Changing a minibinder against an FBP domain-containing protein

A methionine in a loop of the target lies against both of the starting binder's first two helices, with a second methionine and a pair of arginines nearby. The target is an FBP domain-containing protein from Alphaproteobacteria, possibly a single domain of it, and the binder is a helical minibinder of 86 residues.

Target sequence: MDALCPAEIRAAFPRHERRRVVLPIEPRWAQLDFLGWIHRSGHLGFVVCRTDNGPTGLVLERHVARAPGQRRLMCDICCTLHAQGGVATFTRWNRTQMRARSHMLCADLRCSLYVRELIKTDCIQMAETITRGEKIARLNDNMRRFLGTMTFADGEPKK

Starting design: GRARIYDLVYRLIMRLPPEQRNDVIDEILADLLDADDPTFDRAVRAAIRRLRRRFAGDPEGLRLIRELEREAAERRREVRAARAAQ

The predicted pose of the binder on its target:
Amino acid sequence: MDALCPAEIRAAFPRHERRRVVLPIEPRWAQLDFLGWIHRSGHLGFVVCRTDNGPTGLVLERHVARAPGQRRLMCDICCTLHAQGGVATFTRWNRTQMRARSHMLCADLRCSLYVRELIKTDCIQMAETITRGEKIARLNDNMRRFLGTMTFADGEPKK
Amino acid sequence: GRARIYDLVYRLIMRLPPEQRNDVIDEILADLLDADDPTFDRAVRAAIRRLRRRFAGDPEGLRLIRELEREAAERRREVRAARAAQ
């Protein structure tokens, strides 16, 4: 993704949430489809993505998914499989609608690095017939859906 | 091979609502990933049963299930042919 300066990163977040945002160490922007990082406390995640309306930042409540045994869990954005501790639930509240929405994502928000094989996964992945470029396209499609869900902009589709 | 089967399983999982995906992954993927060739076919049949229940009333999901059944049957034939050649 194209680089954002520190001021642009902070401005992507709603004004009332900006004081909670601790900026990341200098990102390797060429390797990223979105900027994601974890608060030192472990209880918050930050996501910044470019949208049609400019950069959008989300502050997300984070809970590491723990399951008995050796369950494997999948990230909703990059579809990377993880062993225990590799996936977290990320939750955002809409206080106006009194609703919360959650997604299971890579616990470190490094989805872009996993699909590029720049970092190792903690478990064996299923072989797929699609290319890396197609996996990145899928990541971006899932990211758009994630943003629509977590900003409450997707509406409720009629069944 | 297994690659086409895995691709269809991923497509079916990604068609589910996000809140259902990890329960289904827990039910089926450990067996599919860890199966040797003799047990893989059993794991695929079990996965098809579990996935079909999730796609009742979803014609496109059921179409993908039928495609998965065809790929599984084709793989079974390939495995039998390979054993006969040994």

Every structure and every gain or loss in binding here comes from computation, with nothing measured by experiment. Each variant is made from the running best, initially the starting design, and compared with it. Residues belong to the binder unless marked as the target's.

1. Q: A3 grazes target A127 and T129, while M14, also in helix 1, rests on target C79. What follows from A3→E with M14→A? A: Predicted affinity decreases sharply, and the binder cannot be placed reliably on the target. Alanine may be too short to reach target C79, and the new glutamate may be repelled by target E128, but this variant cannot separate the two effects.

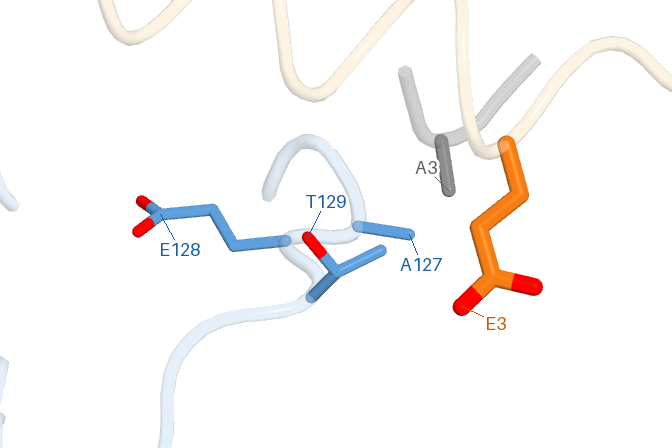
A3→E is shown near target A127, E128 and T129, with the old side chain gray, the new one orange and target residues blue. These views use one predicted model apiece and draw its polar contacts as dashes; a bond that most other predictions lack is treated as absent in the text.

2. Q: M14 touches target C79, and L33 in helix 2 lies against target R72 and M126. How does M14→S with L33→A fare? A: The variant is far inferior by the score, and its bound position is uncertain. Both changes shorten a nonpolar side chain, so lost packing on either helix, or on both, could be responsible.

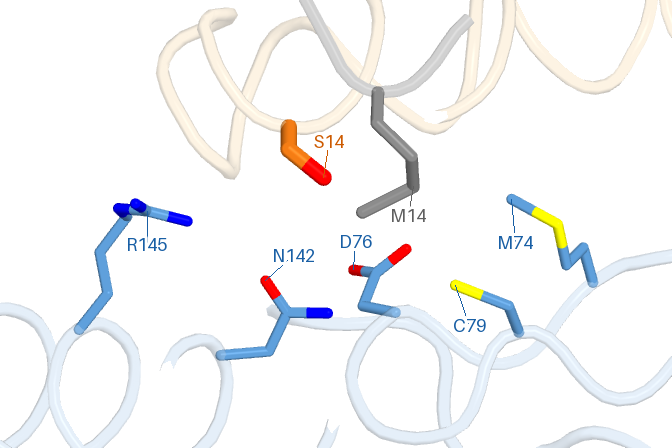
M14→S is shown with target M74, D76, C79, N142 and R145.

3. Q: Y10 in helix 1 sits among target M74, M126 and E128. N22 in helix 2 touches target L73 and M104 and hydrogen-bonds to the backbone of target M74. What do Y10→F and N22→S do together? A: Predicted affinity decreases, and no dependable model of the complex emerges. Serine may be too short to keep asparagine's bond to the target strand, though the tyrosine hydroxyl disappears in the same step.

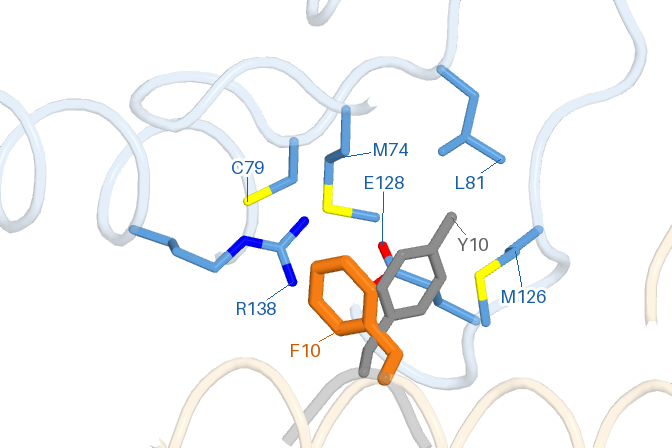
Y10→F is shown with target M74, C79, L81, M126, E128 and R138.

4. Q: R21 in helix 2 forms a salt bridge with target D76. What happens with R21→A alone? A: By the score the variant is far inferior, with no trustworthy bound arrangement. Alanine has neither the charge nor the reach of arginine, which suggests that the starting design leans on this salt bridge to hold its position.

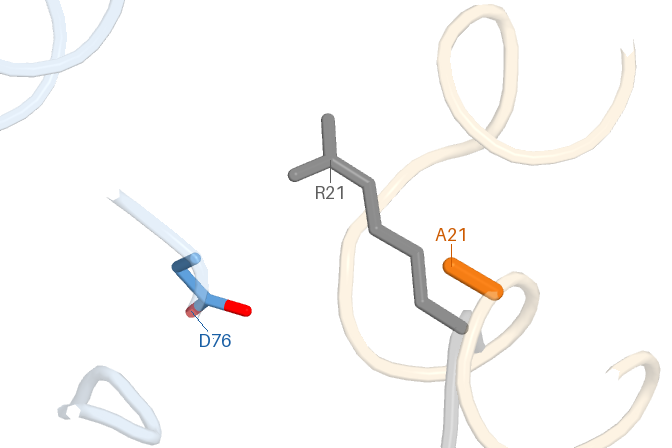
R21→A is shown beside target D76.

5. Q: A3 makes only glancing contact with target A127 and T129. What is the effect of A3→R? A: Predicted affinity increases greatly, and this variant becomes the running best. R3 hydrogen-bonds to the backbone of target Q125, and the binder shifts. D7 gains a hydrogen bond to the backbone of target A127 and Y10 gains one to that of target C79, while N22 leaves target M104. Arginine's length and hydrogen-bond donors probably let it reach a loop backbone that alanine cannot bond to, seating helix 1 more favorably.

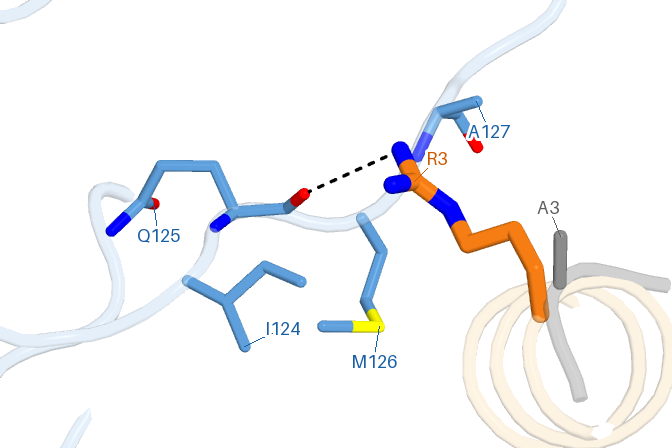
A3→R is shown with target I124, Q125, M126 and A127, the old binder overlaid on the new pose.

6. Q: I65 lies in helix 4 and has no lasting contact with the target. With R3 now in place, how does I65→V fare? A: It is far inferior by the score. V65 also stays off the target, but D7 loses its bond to the backbone of target A127. A smaller side chain might alter the binder's internal packing, yet the contacts do not explain so large an effect.

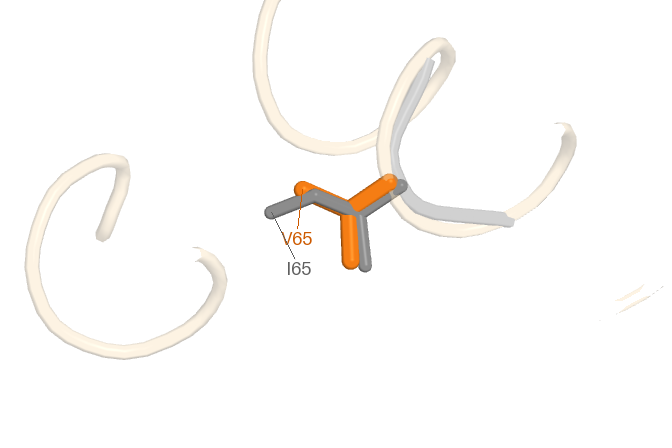
I65→V is shown with the old binder overlaid on the new pose and no target residue close enough to draw.

7. Q: In helix 2, A30 rests on target R71, and D31 forms a salt bridge with the same arginine. What comes of A30→E with D31→Y? A: Predicted affinity decreases steeply, and the binder's placement becomes unreliable. The acid at position 30 evidently does not stand in for the one at 31. Crowding by the larger side chains and loss of the salt bridge are both plausible causes.

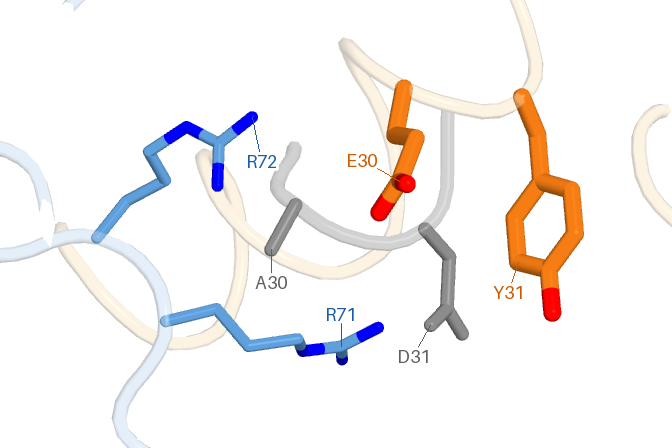
A30→E and D31→Y are shown with target R71 and R72, the variant overlaid on the earlier design's pose.

8. Q: D34 in helix 2 forms salt bridges with target R71 and R72. What does D34→T do? A: The variant is far inferior by the score. T34 keeps no steady hold on the target, and the binder moves. R3 now touches target A127, while D7 trades its backbone bond from target A127 to target T129 and sits near the like charge of target E128. Y10 loses its bond to target C79, and N22 its packing against target M74. A neutral side chain cannot form the salt bridges, which probably kept the binder aligned.

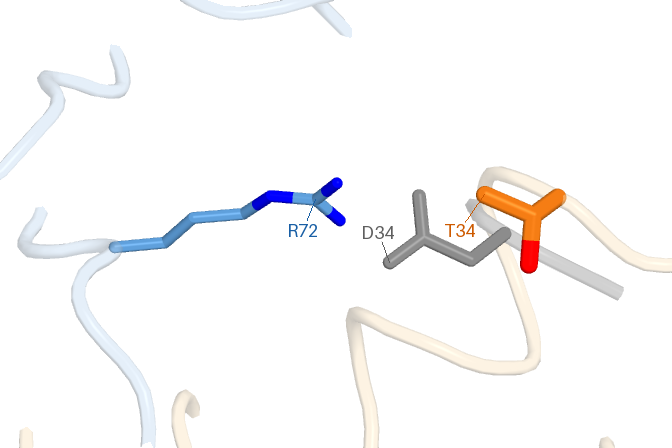
D34→T is shown with target R72, the old binder overlaid on the new pose.

9. Q: Y10 lies against target M74, M126 and E128 and bonds to the backbone of target C79. L29 in helix 2 only brushes target L81. How does Y10→F with L29→M compare? A: It is superior by the score and becomes the running best, carrying R3, F10 and M29 forward. F10 keeps the ring's packing without the hydrogen bond, and M29 reaches target M126. The hydroxyl therefore seems dispensable here, and the longer, flexible methionine may improve the nonpolar fit, although neither change can be credited alone.

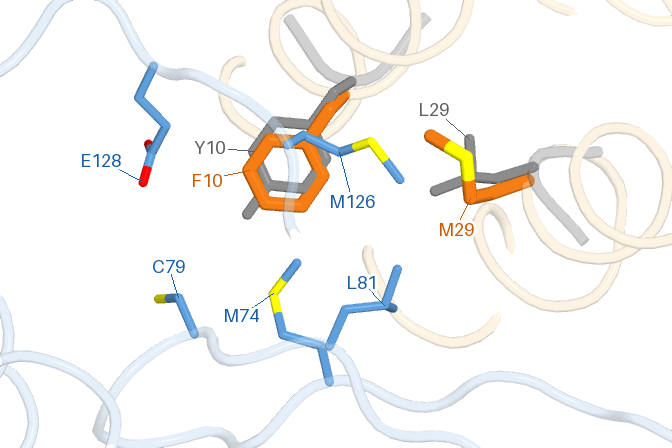
Y10→F and L29→M are shown with target M74, C79, L81, M126 and E128.

10. Q: M14 now lies against both M74 and C79 of the target. What is the result of M14→S by itself? A: Predicted affinity decreases greatly, leaving no reliable picture of the complex. This time the loss belongs to position 14 alone. A short, polar serine presumably cannot cover those two sulfur-containing side chains as methionine does.

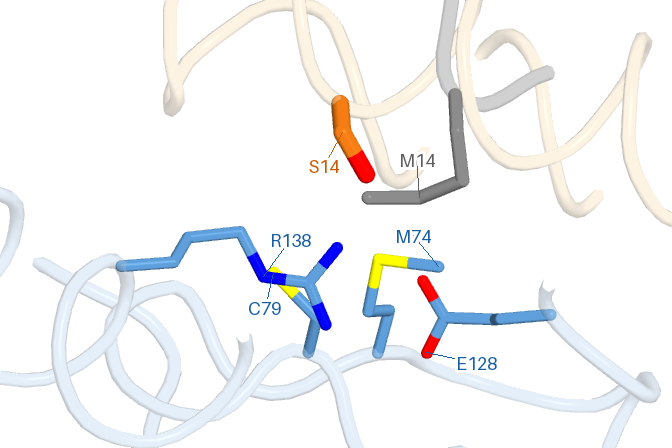
M14→S is shown with target M74, C79, E128 and R138.

11. Q: L33 nestles against target R72, I124 and M126. What happens with L33→Y? A: By the score, the result is far inferior. Y33 still touches target R72 and bonds to the backbone of target I124, but no longer packs against target I124 or M126. N22 regains target M104, while R3 and D7 lose their backbone bonds and R11 in helix 1 parts from target T129. The bulky ring probably fits this loop poorly, and its new hydrogen bond does not compensate.

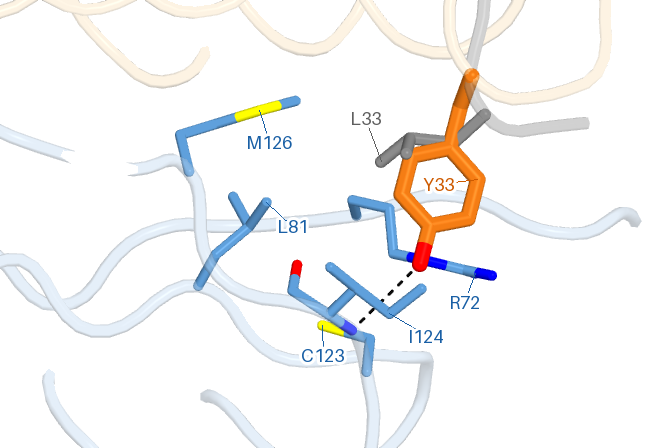
L33→Y is shown with target R72, L81, C123, I124 and M126.

12. Q: I65 in helix 4 still makes no persistent target contact. How does I65→V fare now that the binder carries F10 and M29? A: Predicted affinity is essentially unchanged, and the running best keeps I65. V65 forms no steady contact either. The contrast with variant 6 may reflect the surrounding sequence or variability in the prediction, and the contacts do not settle which.

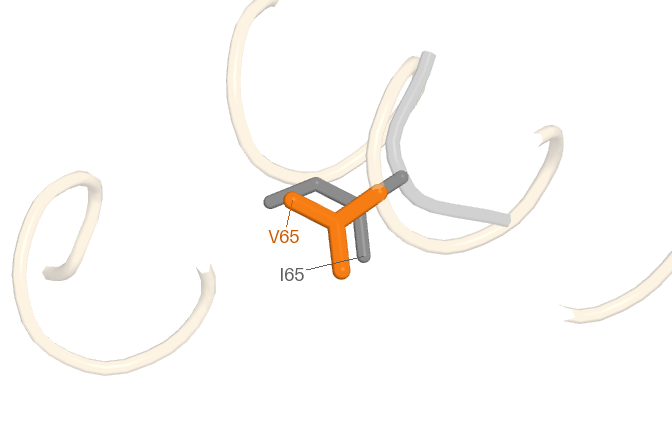
I65→V is shown with no target residue near enough to draw.

13. Q: L33 touches both the charged R72 and the nonpolar I124 and M126 of the target. What follows from L33→E? A: Predicted affinity decreases sharply. E33 forms a salt bridge with target R72 but gives up leucine's packing. R3 loses its bond to target Q125, and D7 loses both its bond and its packing at target A127. Nonpolar contact with the loop appears to be worth more here than an added charge pair.

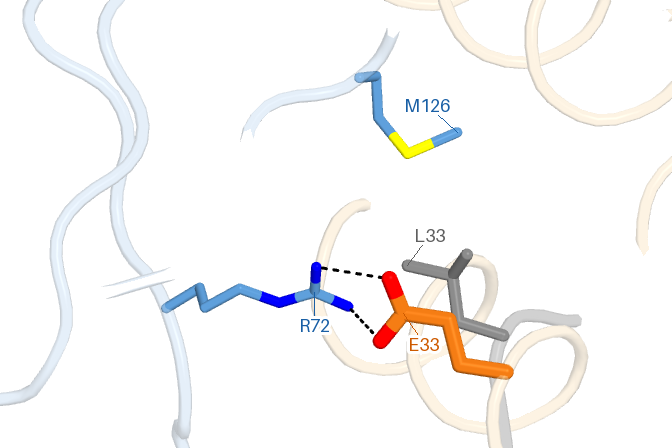
L33→E is shown with target R72 and M126, the old binder overlaid on the new pose.

14. Q: In the running best, D34 pairs with the positive charge of target R72. What does D34→G do? A: The variant is far inferior by the score. G34 has no stable target contact, R3 loses its bond to target Q125, and D7 comes away from target A127, although N22 picks up target M104. Glycine removes the charge and may also loosen the helix, and the effect seems to spread across the interface.

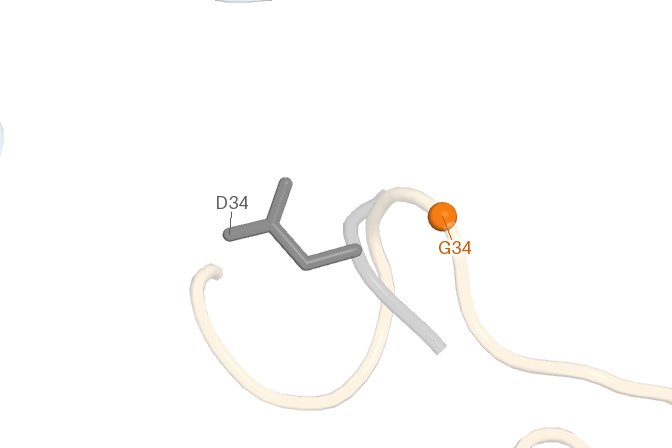
D34→G is shown with the old binder overlaid on the new pose and no target residue within drawing range.

15. Q: D34→Q puts a longer, neutral amide in place of the acid that pairs with target R72. How does it compare? A: Predicted affinity decreases by a wide margin. Q34 hydrogen-bonds to target Q70 and N22 touches target M104, but the salt bridge is gone. So are the backbone bonds of R3 and D7 and the contact of R11 with target T129. Threonine, glycine and glutamine differ in shape yet share an outcome, which points to the missing negative charge.

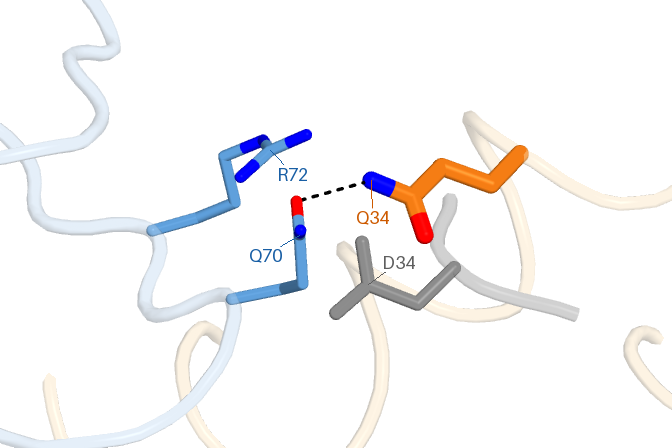
D34→Q is shown with target Q70 and R72.

16. Q: R21 now only skims target M74 and C79, and D26, also in helix 2, has a backbone hydrogen bond to target R71. What comes of R21→I with D26→Q? A: The pair is far inferior by the score. I21 settles on target M74 and Q26 on target L73, but the bond to target R71 is lost. The new packing apparently fails to offset the loss of that bond or of the two charges, and either change could be the cause.

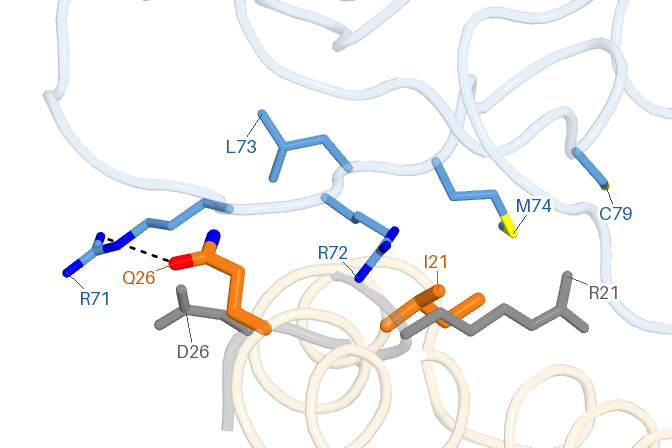
D26→Q and R21→I are shown with target R71, R72, L73, M74 and C79.

17. Q: N22 lies against target L73 and M74 and bonds to the latter's backbone, while L33 meets target R72, I124 and M126. What is the effect of N22→D with L33→F? A: Predicted affinity decreases greatly, and the binder has no convincing position on the target. Aspartate lacks the amide that lets asparagine donate a hydrogen bond, and phenylalanine may be too bulky for leucine's place. The variant isolates neither explanation.

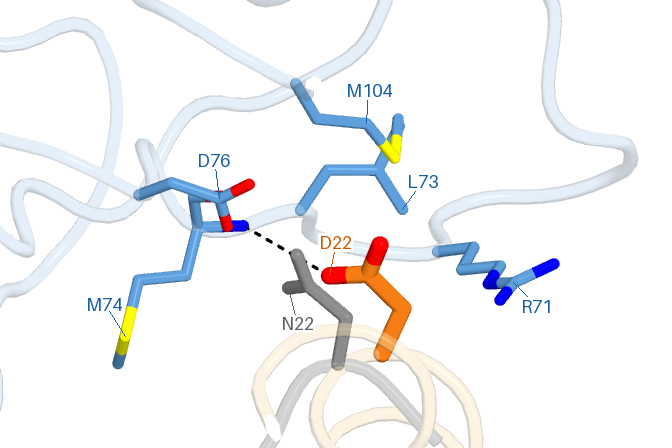
N22→D is shown with target R71, L73, M74, D76 and M104.

The overall best is variant 9, which carries A3→R, Y10→F and L29→M. It is far superior to the starting design by the score, and its interface is predicted with confidence.

Final design: GRRRIYDLVFRLIMRLPPEQRNDVIDEIMADLLDADDPTFDRAVRAAIRRLRRRFAGDPEGLRLIRELEREAAERRREVRAARAAQ

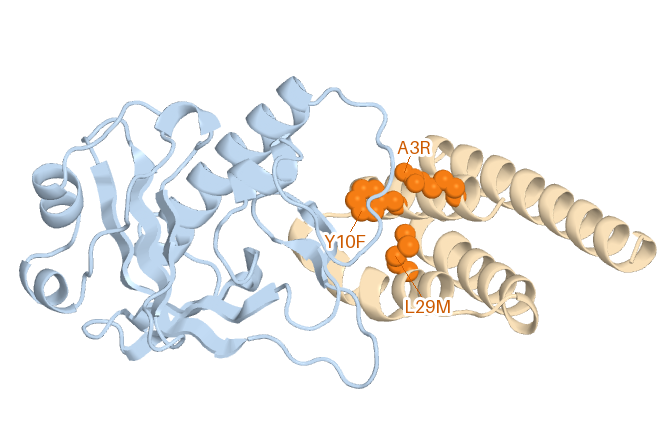
The whole final complex is shown with the target pale blue, the binder pale orange and the side chains that differ from the start as orange spheres.

The predictions favor a binder that covers target M74 and M126 with nonpolar side chains. Y6, F10 and M14 do this from helix 1, and I25, M29 and L33 from helix 2. Methionine is much preferred to serine at 14, and leucine to tyrosine or glutamate at 33. F10 and M29 are supported only as a pair.

Around that patch, the predictions favor hydrogen bonds to the target's backbone: arginine at 3 reaching target Q125, accompanied by D7 at target A127 and N22 at target M74, though those last two are never changed alone. They also favor an acid at 34, facing target R72. The changes to avoid are shrinking position 14, placing a ring or a negative charge at 33, neutralizing 34, and trimming R21 to alanine where it pairs with target D76. A new local contact is no guarantee of higher predicted affinity, especially when helix 1 loses its bonds to the loop around target M126.